# A nanobody on the helices and strands of a penicillinase repressor

The surface covered by this nanobody lay where helices meet β-strands on a penicillinase repressor from Erysipelotrichaceae. The helices offered polar and positively charged side chains, while the strands presented hydrophobic patches, exposed backbone and an arginine.

Target sequence: MKVSHLTKRENEIMEIFWQSEKPLSSNDICLEAPHISKNTVQAVIRKLLSMNFIEIAGLGYNKNALTREFSPCISQAEYFDNFLVRDTSFELAANFIRRTEDINELEQLEELIRERKEAL

Starting nanobody: EVQLVESGGGLVQAGGSLRLSCAASGFISSSYDLTWYRQAPGKEREWVAAIVARGQILYADSVKGRFTISRDNSKNTVYLQMNSLKPEDTAVYYCNVAKYVDGEVSEQYWGQGTQVTVSS

The predicted pose of the binder on its target:
């Protein structure tokens, strides 16, 4: 996937979306980032929608009015993968493997490696 | 102004199916969201299925895999196919047509509602 770099403010808002387990409205973003005006949040959301970084994922209420809620279309990992050089990406994967204490994660990674080797 | 008339509700045994229709008095452009809401006695109205901007289809978690929303532009009609119905699906179902600006409703129309009752 080819993506554009996020500005500082866009990245700040995307991090809120990436950290959320549920869809968020513009008002939810404002509550999480009270230093950003509502107009700025709405403009960033409009741009993130146009860039396909987020999508409409639900409906909700803001002070008894219907609102749209949004979720990421692209994971944070996918975003950064577009900008990392191959050596860095390999080192990040190796470091994760070395640090994890969850055998289930290691088994999942082992299966991915096996599947990829068979497809080559 | 768009007028909306729901039909197809009724009494059905648990596990059964119903198809709701929402007939619009005129053409509804792709800039409007087409949403089915429901309201059970004593509860707030909640969305269940929507066709939103660019034709994206959304389902609430409680109905995923059981309900299907669709539209027929030649008939100006929105449908909700409800399968594997449960007693907790008992509610008045409403058709909503709404336009959003920056994630907030700017224009909306509601039908009168159609009763769905699912017996155990």
């Amino acid at each position: 996937m080819k993506v554009s770099h996020l500005t500082k403010r866009e990245n700040e808002i995307m991090e809120i979306f990436w950290q959320s387990e549920k869809p968020l409205s513009s008002n939810d973003i404002c509550l999480e980032a009270p230093h950003i005006s509502k107009n700025t949040v709405q403009a960033v959301i409009r741009k993130l929608l146009s860039m396909n970084f987020i999508e409409i994922a639900g409906l909700g209420y803001n002070k008894n009015a219907l609102t749209r809620e949004f979720s990421p279309c692209i994971s944070q990992a996918e975003y950064f993968d577009n900008f990392l050089v191959r050596d860095t990406s390999f080192e990040l994967a190796a470091n994760f493997i070395r640090r994890t204490e969850d055998i289930n994660e290691l088994e999942q990674l082992e299966e991915l490696i096996r599947e990829r080797k068979e497809a080559l | 102004e768009v007028q909306l008339v729901e039909s197809g509700g009724g009494l059905v045994q648990a596990g059964g199916s119903l198809r709701l229709s929402c007939a619009a008095s005129g053409f509804i452009s792709s800039s409007y969201d087409l949403t089915w809401y429901r309201q059970a006695p004593g509860k707030e109205r909640e969305w269940v299925a929507a066709i939103v901007a660019r034709g994206q289809i959304l389902y609430a978690d409680s109905v995923k895999g059981r309900f299907t929303i669709s539209r027929d532009n030649s008939k100006n009609t929105v449908y909700l196919q409800m399968n594997s119905l449960k007693p907790e699906d008992t509610a008045v179902y409403y058709c909503n047509v709404a336009k959003y600006v920056d994630g907030e409703v700017s224009e909306q129309y509601w039908g009168q509602g159609t009763q769905v009752t699912v017996s155990s």

Every structure and outcome here reflects a computer's prediction of the interface, and none was measured at the bench. Numbering runs sequentially along each chain, without an antibody scheme.

At the start, the binder's CDR3 reached across both regions, with Asp102 and Glu104 pairing with target Arg46 and Lys38. From CDR1, Asp33 formed a salt bridge with target Arg68, while CDR2 and framework residues rested on the strands. Each trial made substitutions in the incumbent, the best binder so far, and was compared with it.

## CDR3 and the flanking CDR2

In trial 1, Tyr100→Val + Asp102→Glu underperformed the incumbent by a wide margin in silico. Tyr100 had lain against target Leu66, Thr67 and Arg68, and Asp102 had touched target Gln42 beside its salt bridge. No reliable pose emerged, but valine may have been too small to replace the ring, or glutamate too long for its site.

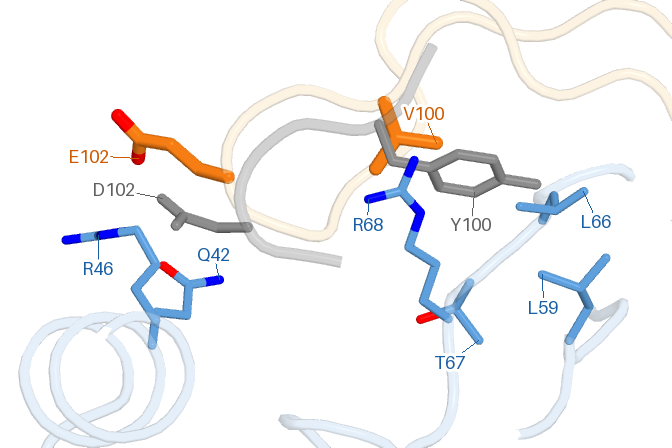
Tyr100→Val + Asp102→Glu near target Gln42, Arg46, Leu66 and Arg68, with old side chains gray, new ones orange and target residues blue. Only one of the repeated predictions is pictured each time, with dashes for its possible hydrogen bonds; a bond that most other predictions lack is treated as absent in the text.

Trial 2, Gln56→Leu + Tyr100→Asp, also underperformed heavily and could not be placed with confidence. Gln56 in CDR2 had only grazed the target, so losing the tyrosine's broad surface was the likelier cause.

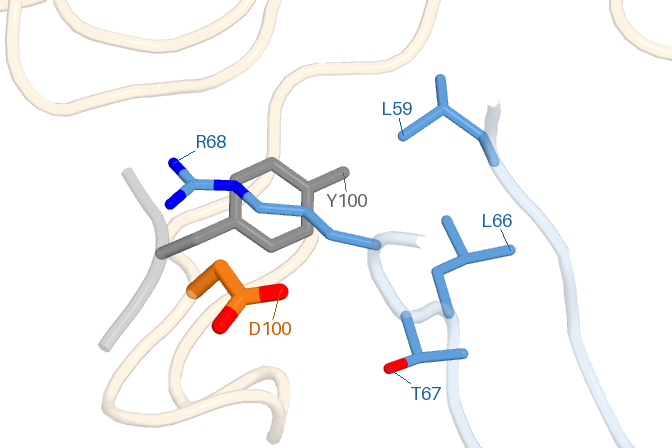
Tyr100→Asp beside target Leu59, Leu66, Thr67 and Arg68.

Arg54→Asp + Ile57→Leu, in trial 3, performed on a par with the incumbent and was set aside. Neither CDR2 position held a steady contact before or after, which probably explained why a charge reversal was tolerated.

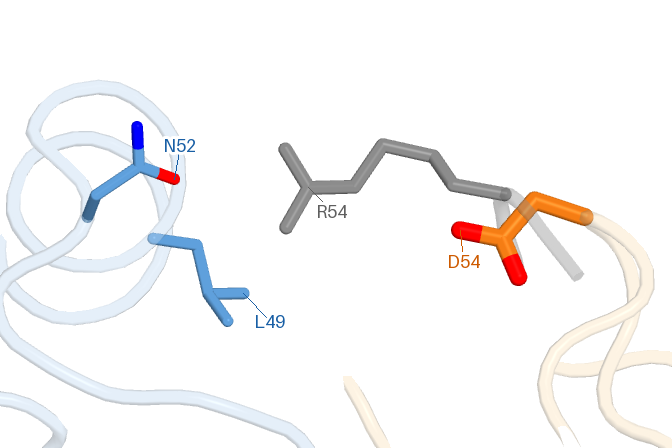
Arg54→Asp near target Leu49 and Asn52.

Trial 4 combined Val52→Leu + Asp102→Asn and underperformed. Val52 in CDR2 had rested on target Ile56, and asparagine lacked the charge that had paired with target Arg46. With the new pose uncertain, neither substitution could be singled out.

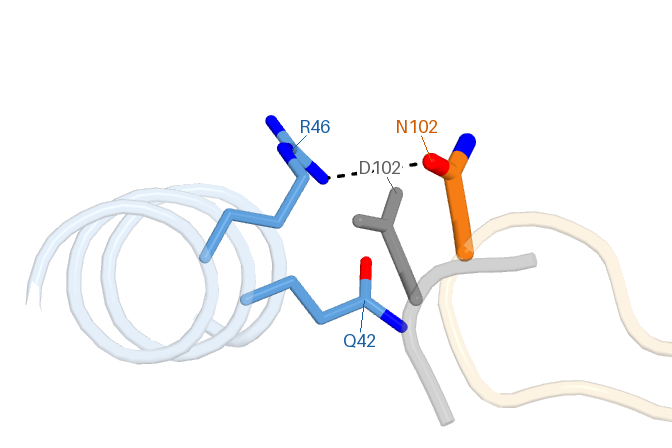
Asp102→Asn beside target Gln42 and Arg46.

Tyr100→Gln + Asp102→Asn + Gly103→Trp underperformed severely in trial 5, leaving no dependable pose. It removed a ring and a charge, and put a bulky indole where Gly103 had made a backbone hydrogen bond with target Arg68. Any of these might have unseated the loop.

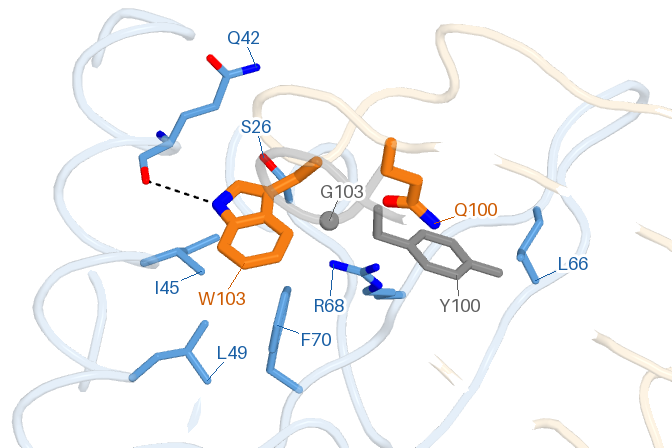
Gly103→Trp and Tyr100→Gln among target Ser26, Gln42, Leu66, Arg68 and Phe70.

In trial 6, Lys99→Arg + Gly103→Asp outperformed the incumbent in silico and replaced it. Asp103 kept the backbone bond to target Arg68, added hydrogen bonds to target Ser26, Gln42 and Thr67, and nestled against Ser26, Arg68 and Phe70. A short carboxylate seemed well suited to this pocket of hydrogen-bond donors. Position 99 had no steady contact with either side chain, so aspartate was the likelier contributor, though it was not tested alone.

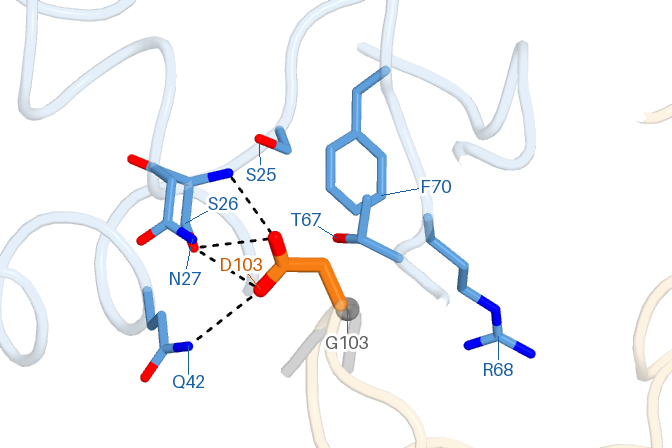
Gly103→Asp among target Ser26, Gln42, Thr67, Arg68 and Phe70.

Trial 7, Glu104→Gln + Val105→Leu, underperformed markedly and yielded no trustworthy pose. Glu104 had formed a salt bridge with target Lys38, and Val105 had leaned on target Leu66. The lost charge or the added bulk could have been responsible.

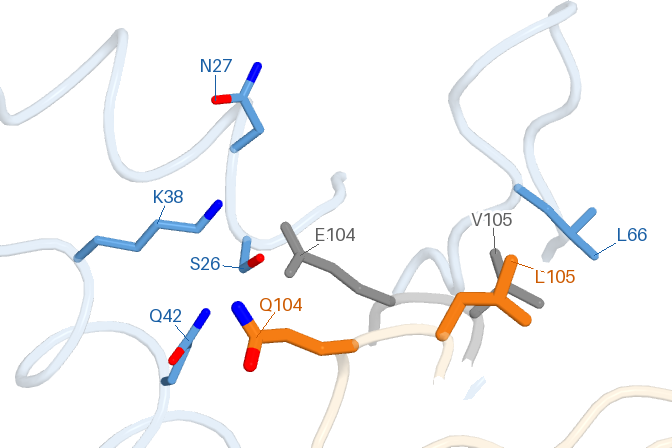
Glu104→Gln + Val105→Leu near target Lys38, Gln42 and Leu66.

## The helix face and the strand surface

Gln56→Ile + Leu58→Phe + Asp102→Thr outperformed the incumbent in trial 8, and all three were carried forward. In CDR2, Phe58 extended the leucine's contact with target Ile56 and Ala57 to Gly58 and Leu59, as a flat ring can on exposed backbone. Thr102 traded the salt bridge for a hydrogen bond to target Arg46, packed against target Gln42, Ile45 and Arg46, and bonded through its backbone to target Arg68. Its hydroxyl and methyl apparently suited this partly hydrophobic helix face.

The binder's Ile56 hardly met the target. Elsewhere, its Trp47 gained contacts with target Tyr61 and Leu66, while its Thr35 and Tyr37 lost their packing.

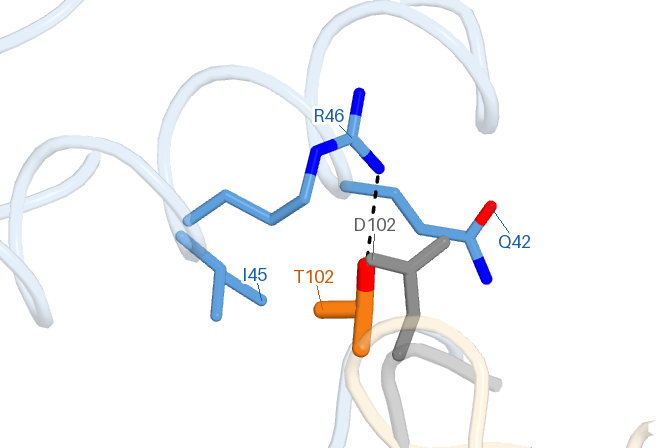
Asp102→Thr beside target Gln42, Ile45 and Arg46.

Trial 9, Arg54→Glu + Ile56→Gln + Thr102→Asp, underperformed. Glu54 gained a salt bridge with target Arg68, Gln56 bonded to the backbone of target Ile56, and Asp102 paired with target Arg46 again. However, position 102 lost target Ile45, and Asp103 lost its bonds to target Gln42 and Arg68. The new salt bridges apparently did not make up for a less snug CDR3.

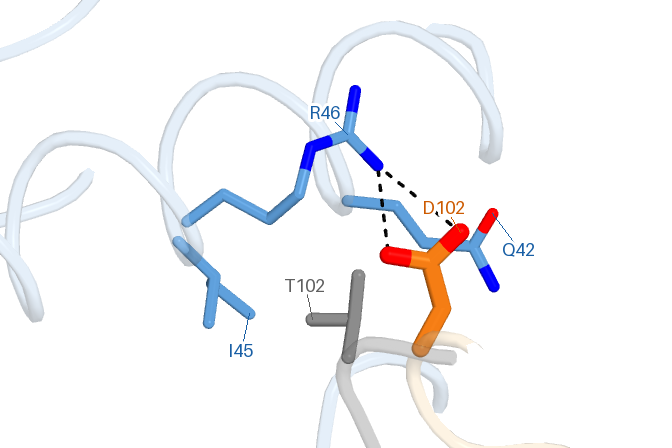
Thr102→Asp near target Gln42, Ile45 and Arg46.

Phe58→Leu + Thr102→Asp, in trial 10, likewise underperformed. Leucine no longer reached target Gly58 or Leu59, aspartate missed target Ile45, and the framework largely returned to its earlier contacts. Since the binder's Ile56 remained, this pointed to Phe58, Thr102 or both as the source of the gain in trial 8.

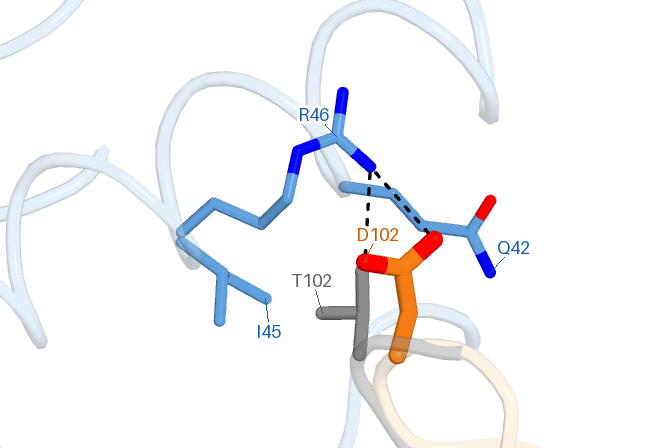
Thr102→Asp against the target helix bearing Gln42, Ile45 and Arg46.

In trial 11, Thr102→Ser + Asp103→Gln underperformed by a large margin. Serine kept the hydrogen bond to target Arg46 but lost the packing, suggesting a role for threonine's methyl. The longer, neutral Gln103 retained only a contact with target Phe70 and none of the aspartate's hydrogen bonds.

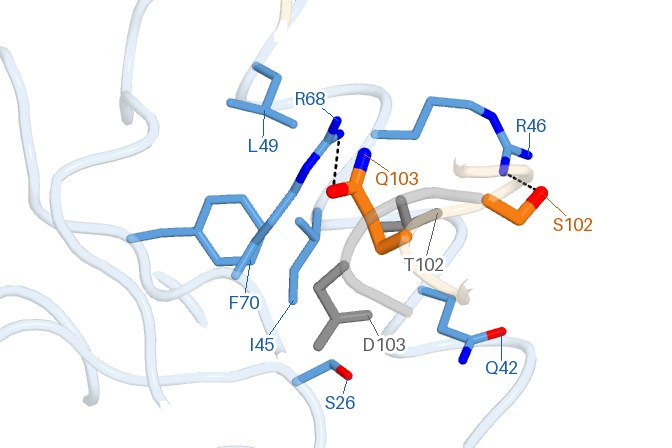
Asp103→Gln and Thr102→Ser near target Ser26, Ile45, Arg46 and Phe70.

Trial 12 paired Phe58→Leu + Tyr100→Phe and underperformed. Leu58 covered only target Ala57 and Gly58, and Trp47 lost its packing on target Leu66. Phe100 touched target Leu66, Thr67 and Arg68, whereas the incumbent's tyrosine had packed only on Arg68. The reduced coverage at position 58 was thus the more visible cost, though the missing hydroxyl may also have mattered.

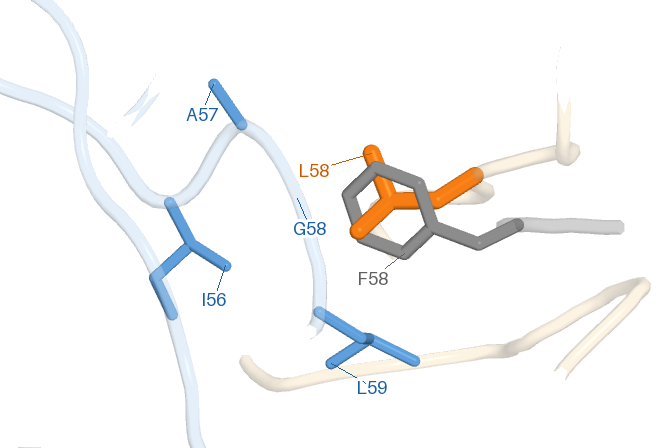
Phe58→Leu over target Ile56, Ala57, Gly58 and Leu59.

Thr35→Pro + Phe58→Tyr + Asp103→His underperformed sharply in trial 13, with no confident placement. Histidine may have been too large for the pocket by target Ser26. Thr35 had only brushed target Leu66, but proline could have distorted the binder's own strand, and the effect of Tyr58 could not be separated.

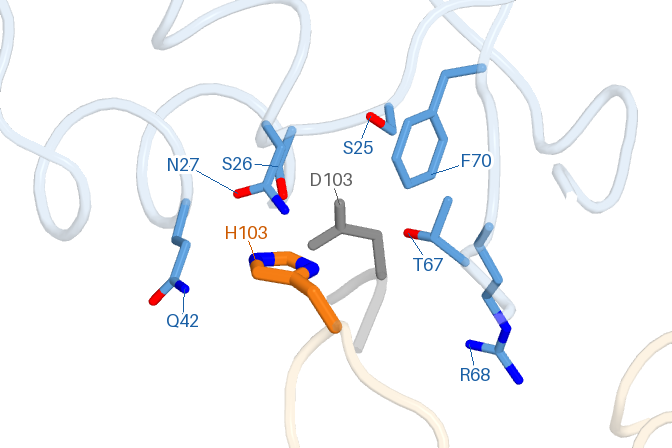
Asp103→His among target Ser26, Gln42, Arg68 and Phe70.

## Around the target's Arg68 and Ile56

In trial 14, Tyr32→Asp + Ala53→Pro outperformed the incumbent in silico and took its place. Pro53 in CDR2 packed against target Ile56 and Arg68, which alanine had scarcely reached. Asp32 in CDR1 came into light contact with that arginine, where tyrosine had made no steady contact. The binder's Ser31 also gained a backbone hydrogen bond to Arg68, and its Val52 settled on target Ile56. Proline may have filled a gap and stiffened the loop while aspartate complemented the positive charge, but their shares were unknown.

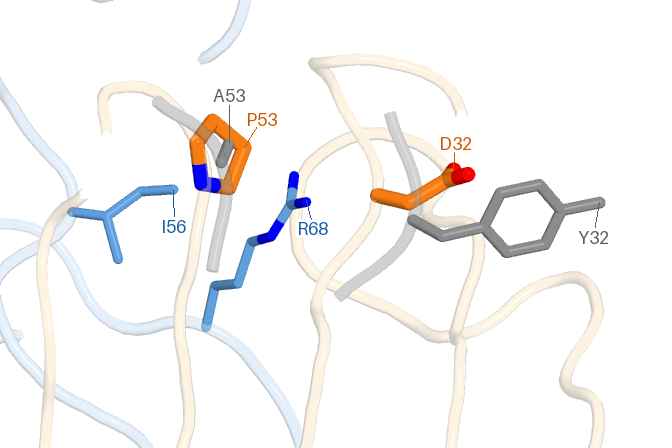
Ala53→Pro and Tyr32→Asp beside target Ile56 and Arg68.

Trial 15, Tyr100→Glu + Asp103→Glu, underperformed badly. The pose shifted, and Glu100 merely skimmed target Arg46, whereas tyrosine had bonded to the backbone of target Leu66 and packed on Thr67 and Arg68. Glu103 had no steady contact, and Thr102 lost much of its hold on the helix. Negative charge alone did not seem enough to anchor CDR3.

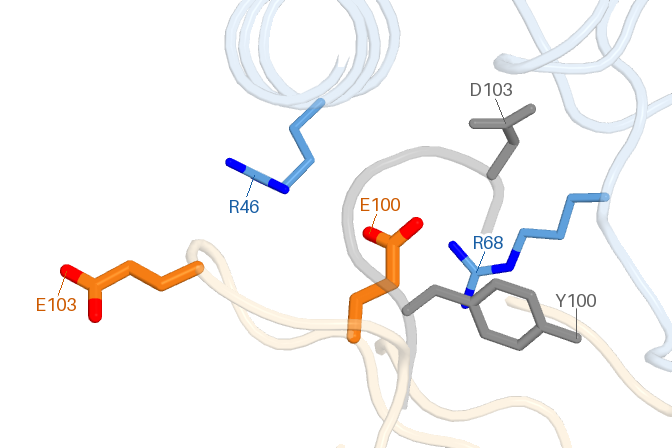
Asp103→Glu and Tyr100→Glu with target Arg46 and Arg68, the old binder overlaid on the new pose.

Gly55→Asp + Ile56→Lys only matched the incumbent in trial 16 and was not kept. Position 55 stayed clear of the target, while Lys56 formed a salt bridge with target Glu55 and a hydrogen bond to the backbone of target Ile56. At this exposed rim, such bonds may have offered little over contact with water.

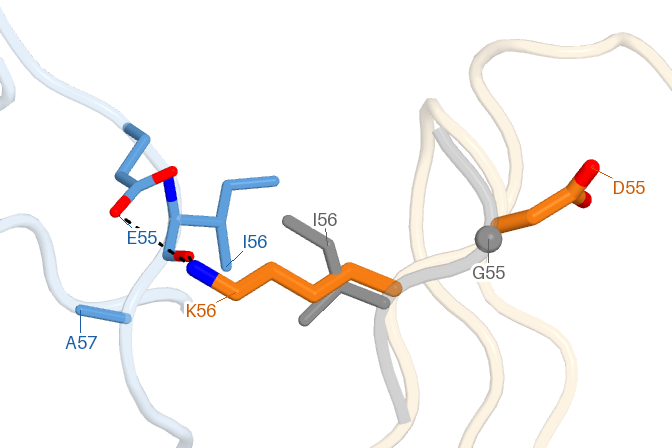
Ile56→Lys and Gly55→Asp near target Glu55, Ile56 and Ala57.

Trial 17, Ile56→Lys + Ile57→Leu, also came out level, so the incumbent stayed. Lysine made the same bonds and position 57 again had no steady partner, supporting the idea that this edge contributed little.

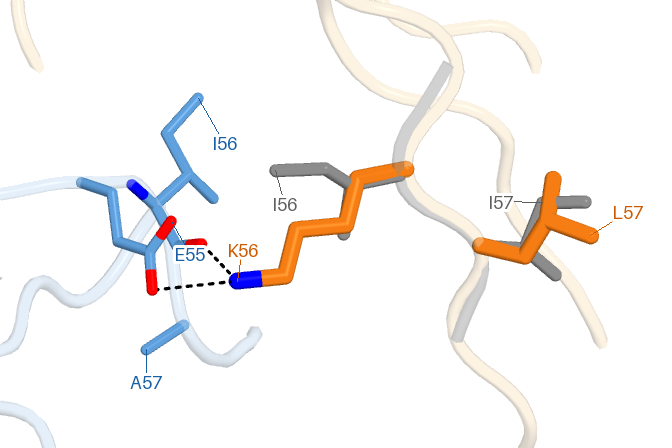
Ile56→Lys + Ile57→Leu near target Glu55, Ile56 and Ala57.

In trial 18, Asp33→Asn + Phe58→Tyr + Tyr100→Phe underperformed by a wide margin. Asn33 reduced the salt bridge with target Arg68 to a hydrogen bond, Phe100 could not bond to the backbone of target Leu66, and Thr102 lost its backbone bond to Arg68. Tyr58 added hydrogen bonds to the target backbone from Ile56 to Gly58, though it stopped packing on Ile56. The weakened network around the arginine probably outweighed those additions.

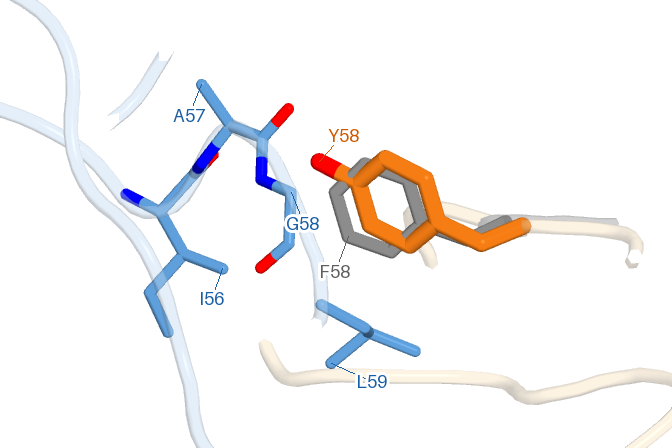
Phe58→Tyr over target Ile56, Ala57, Gly58 and Leu59.

Arg54→Gly + Thr102→Asp + Asp103→Gly underperformed heavily in trial 19. Gly54 lost a hydrogen bond to target Asn52, Asp102 held only a salt bridge with target Arg46, and Gly103 left the Ser26 pocket empty. Tyr100 also lost its hydrogen bond, and new contacts between Glu104 and target Gln42 did not appear to compensate.

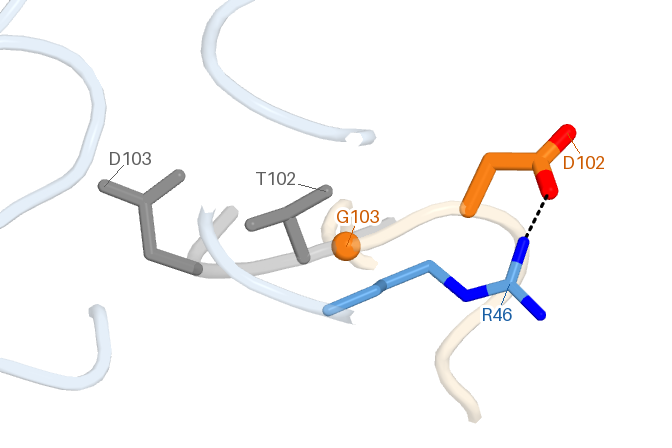
Asp103→Gly and Thr102→Asp near target Arg46, the old binder overlaid on the new pose.

## The interface as a whole

The best design was the one from trial 14, carrying Tyr32→Asp + Ala53→Pro + Gln56→Ile + Leu58→Phe + Lys99→Arg + Asp102→Thr + Gly103→Asp. It far outperformed the starting nanobody in silico, although its predicted interface was only moderately confident.

Final nanobody: EVQLVESGGGLVQAGGSLRLSCAASGFISSSDDLTWYRQAPGKEREWVAAIVPRGIIFYADSVKGRFTISRDNSKNTVYLQMNSLKPEDTAVYYCNVARYVTDEVSEQYWGQGTQVTVSS

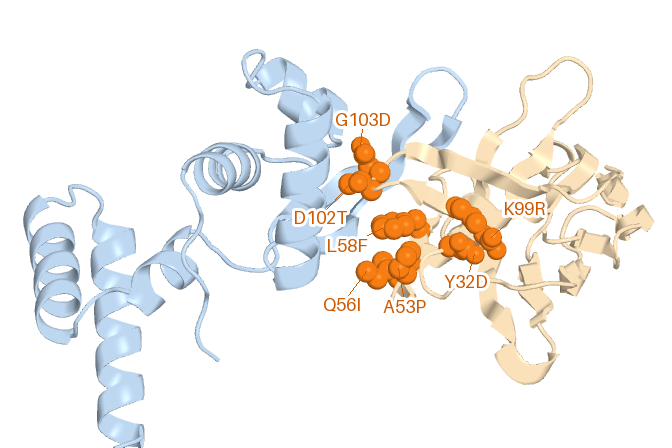
The final complex, with the target pale blue, the binder pale orange and side chains that differ from the start shown as orange spheres.

The predictions favored a binder that surrounded target Arg68, with Asp33 supplying a negative charge, Pro53 and Tyr100 packing against it, and backbone bonds coming from residues 31, 102 and 103. In CDR3, they favored a short carboxylate at 103 for the pocket of target Ser26, Gln42 and Phe70, threonine at 102 for the helix around target Ile45 and Arg46, and a retained Glu104 opposite target Lys38. The strands were best covered by hydrophobic side chains, namely Trp47, Val52 and Phe58.

Since substitutions always came in groups, the warnings are inferences. The predictions disfavored designs that replaced Tyr100, enlarged or removed Asp103, exchanged Phe58 for leucine or tyrosine, or neutralized Asp33 or Glu104. Extra salt bridges from positions 54 and 56 brought no predicted benefit, and trading the close fit of Thr102 for a charge pair consistently accompanied a poorer result.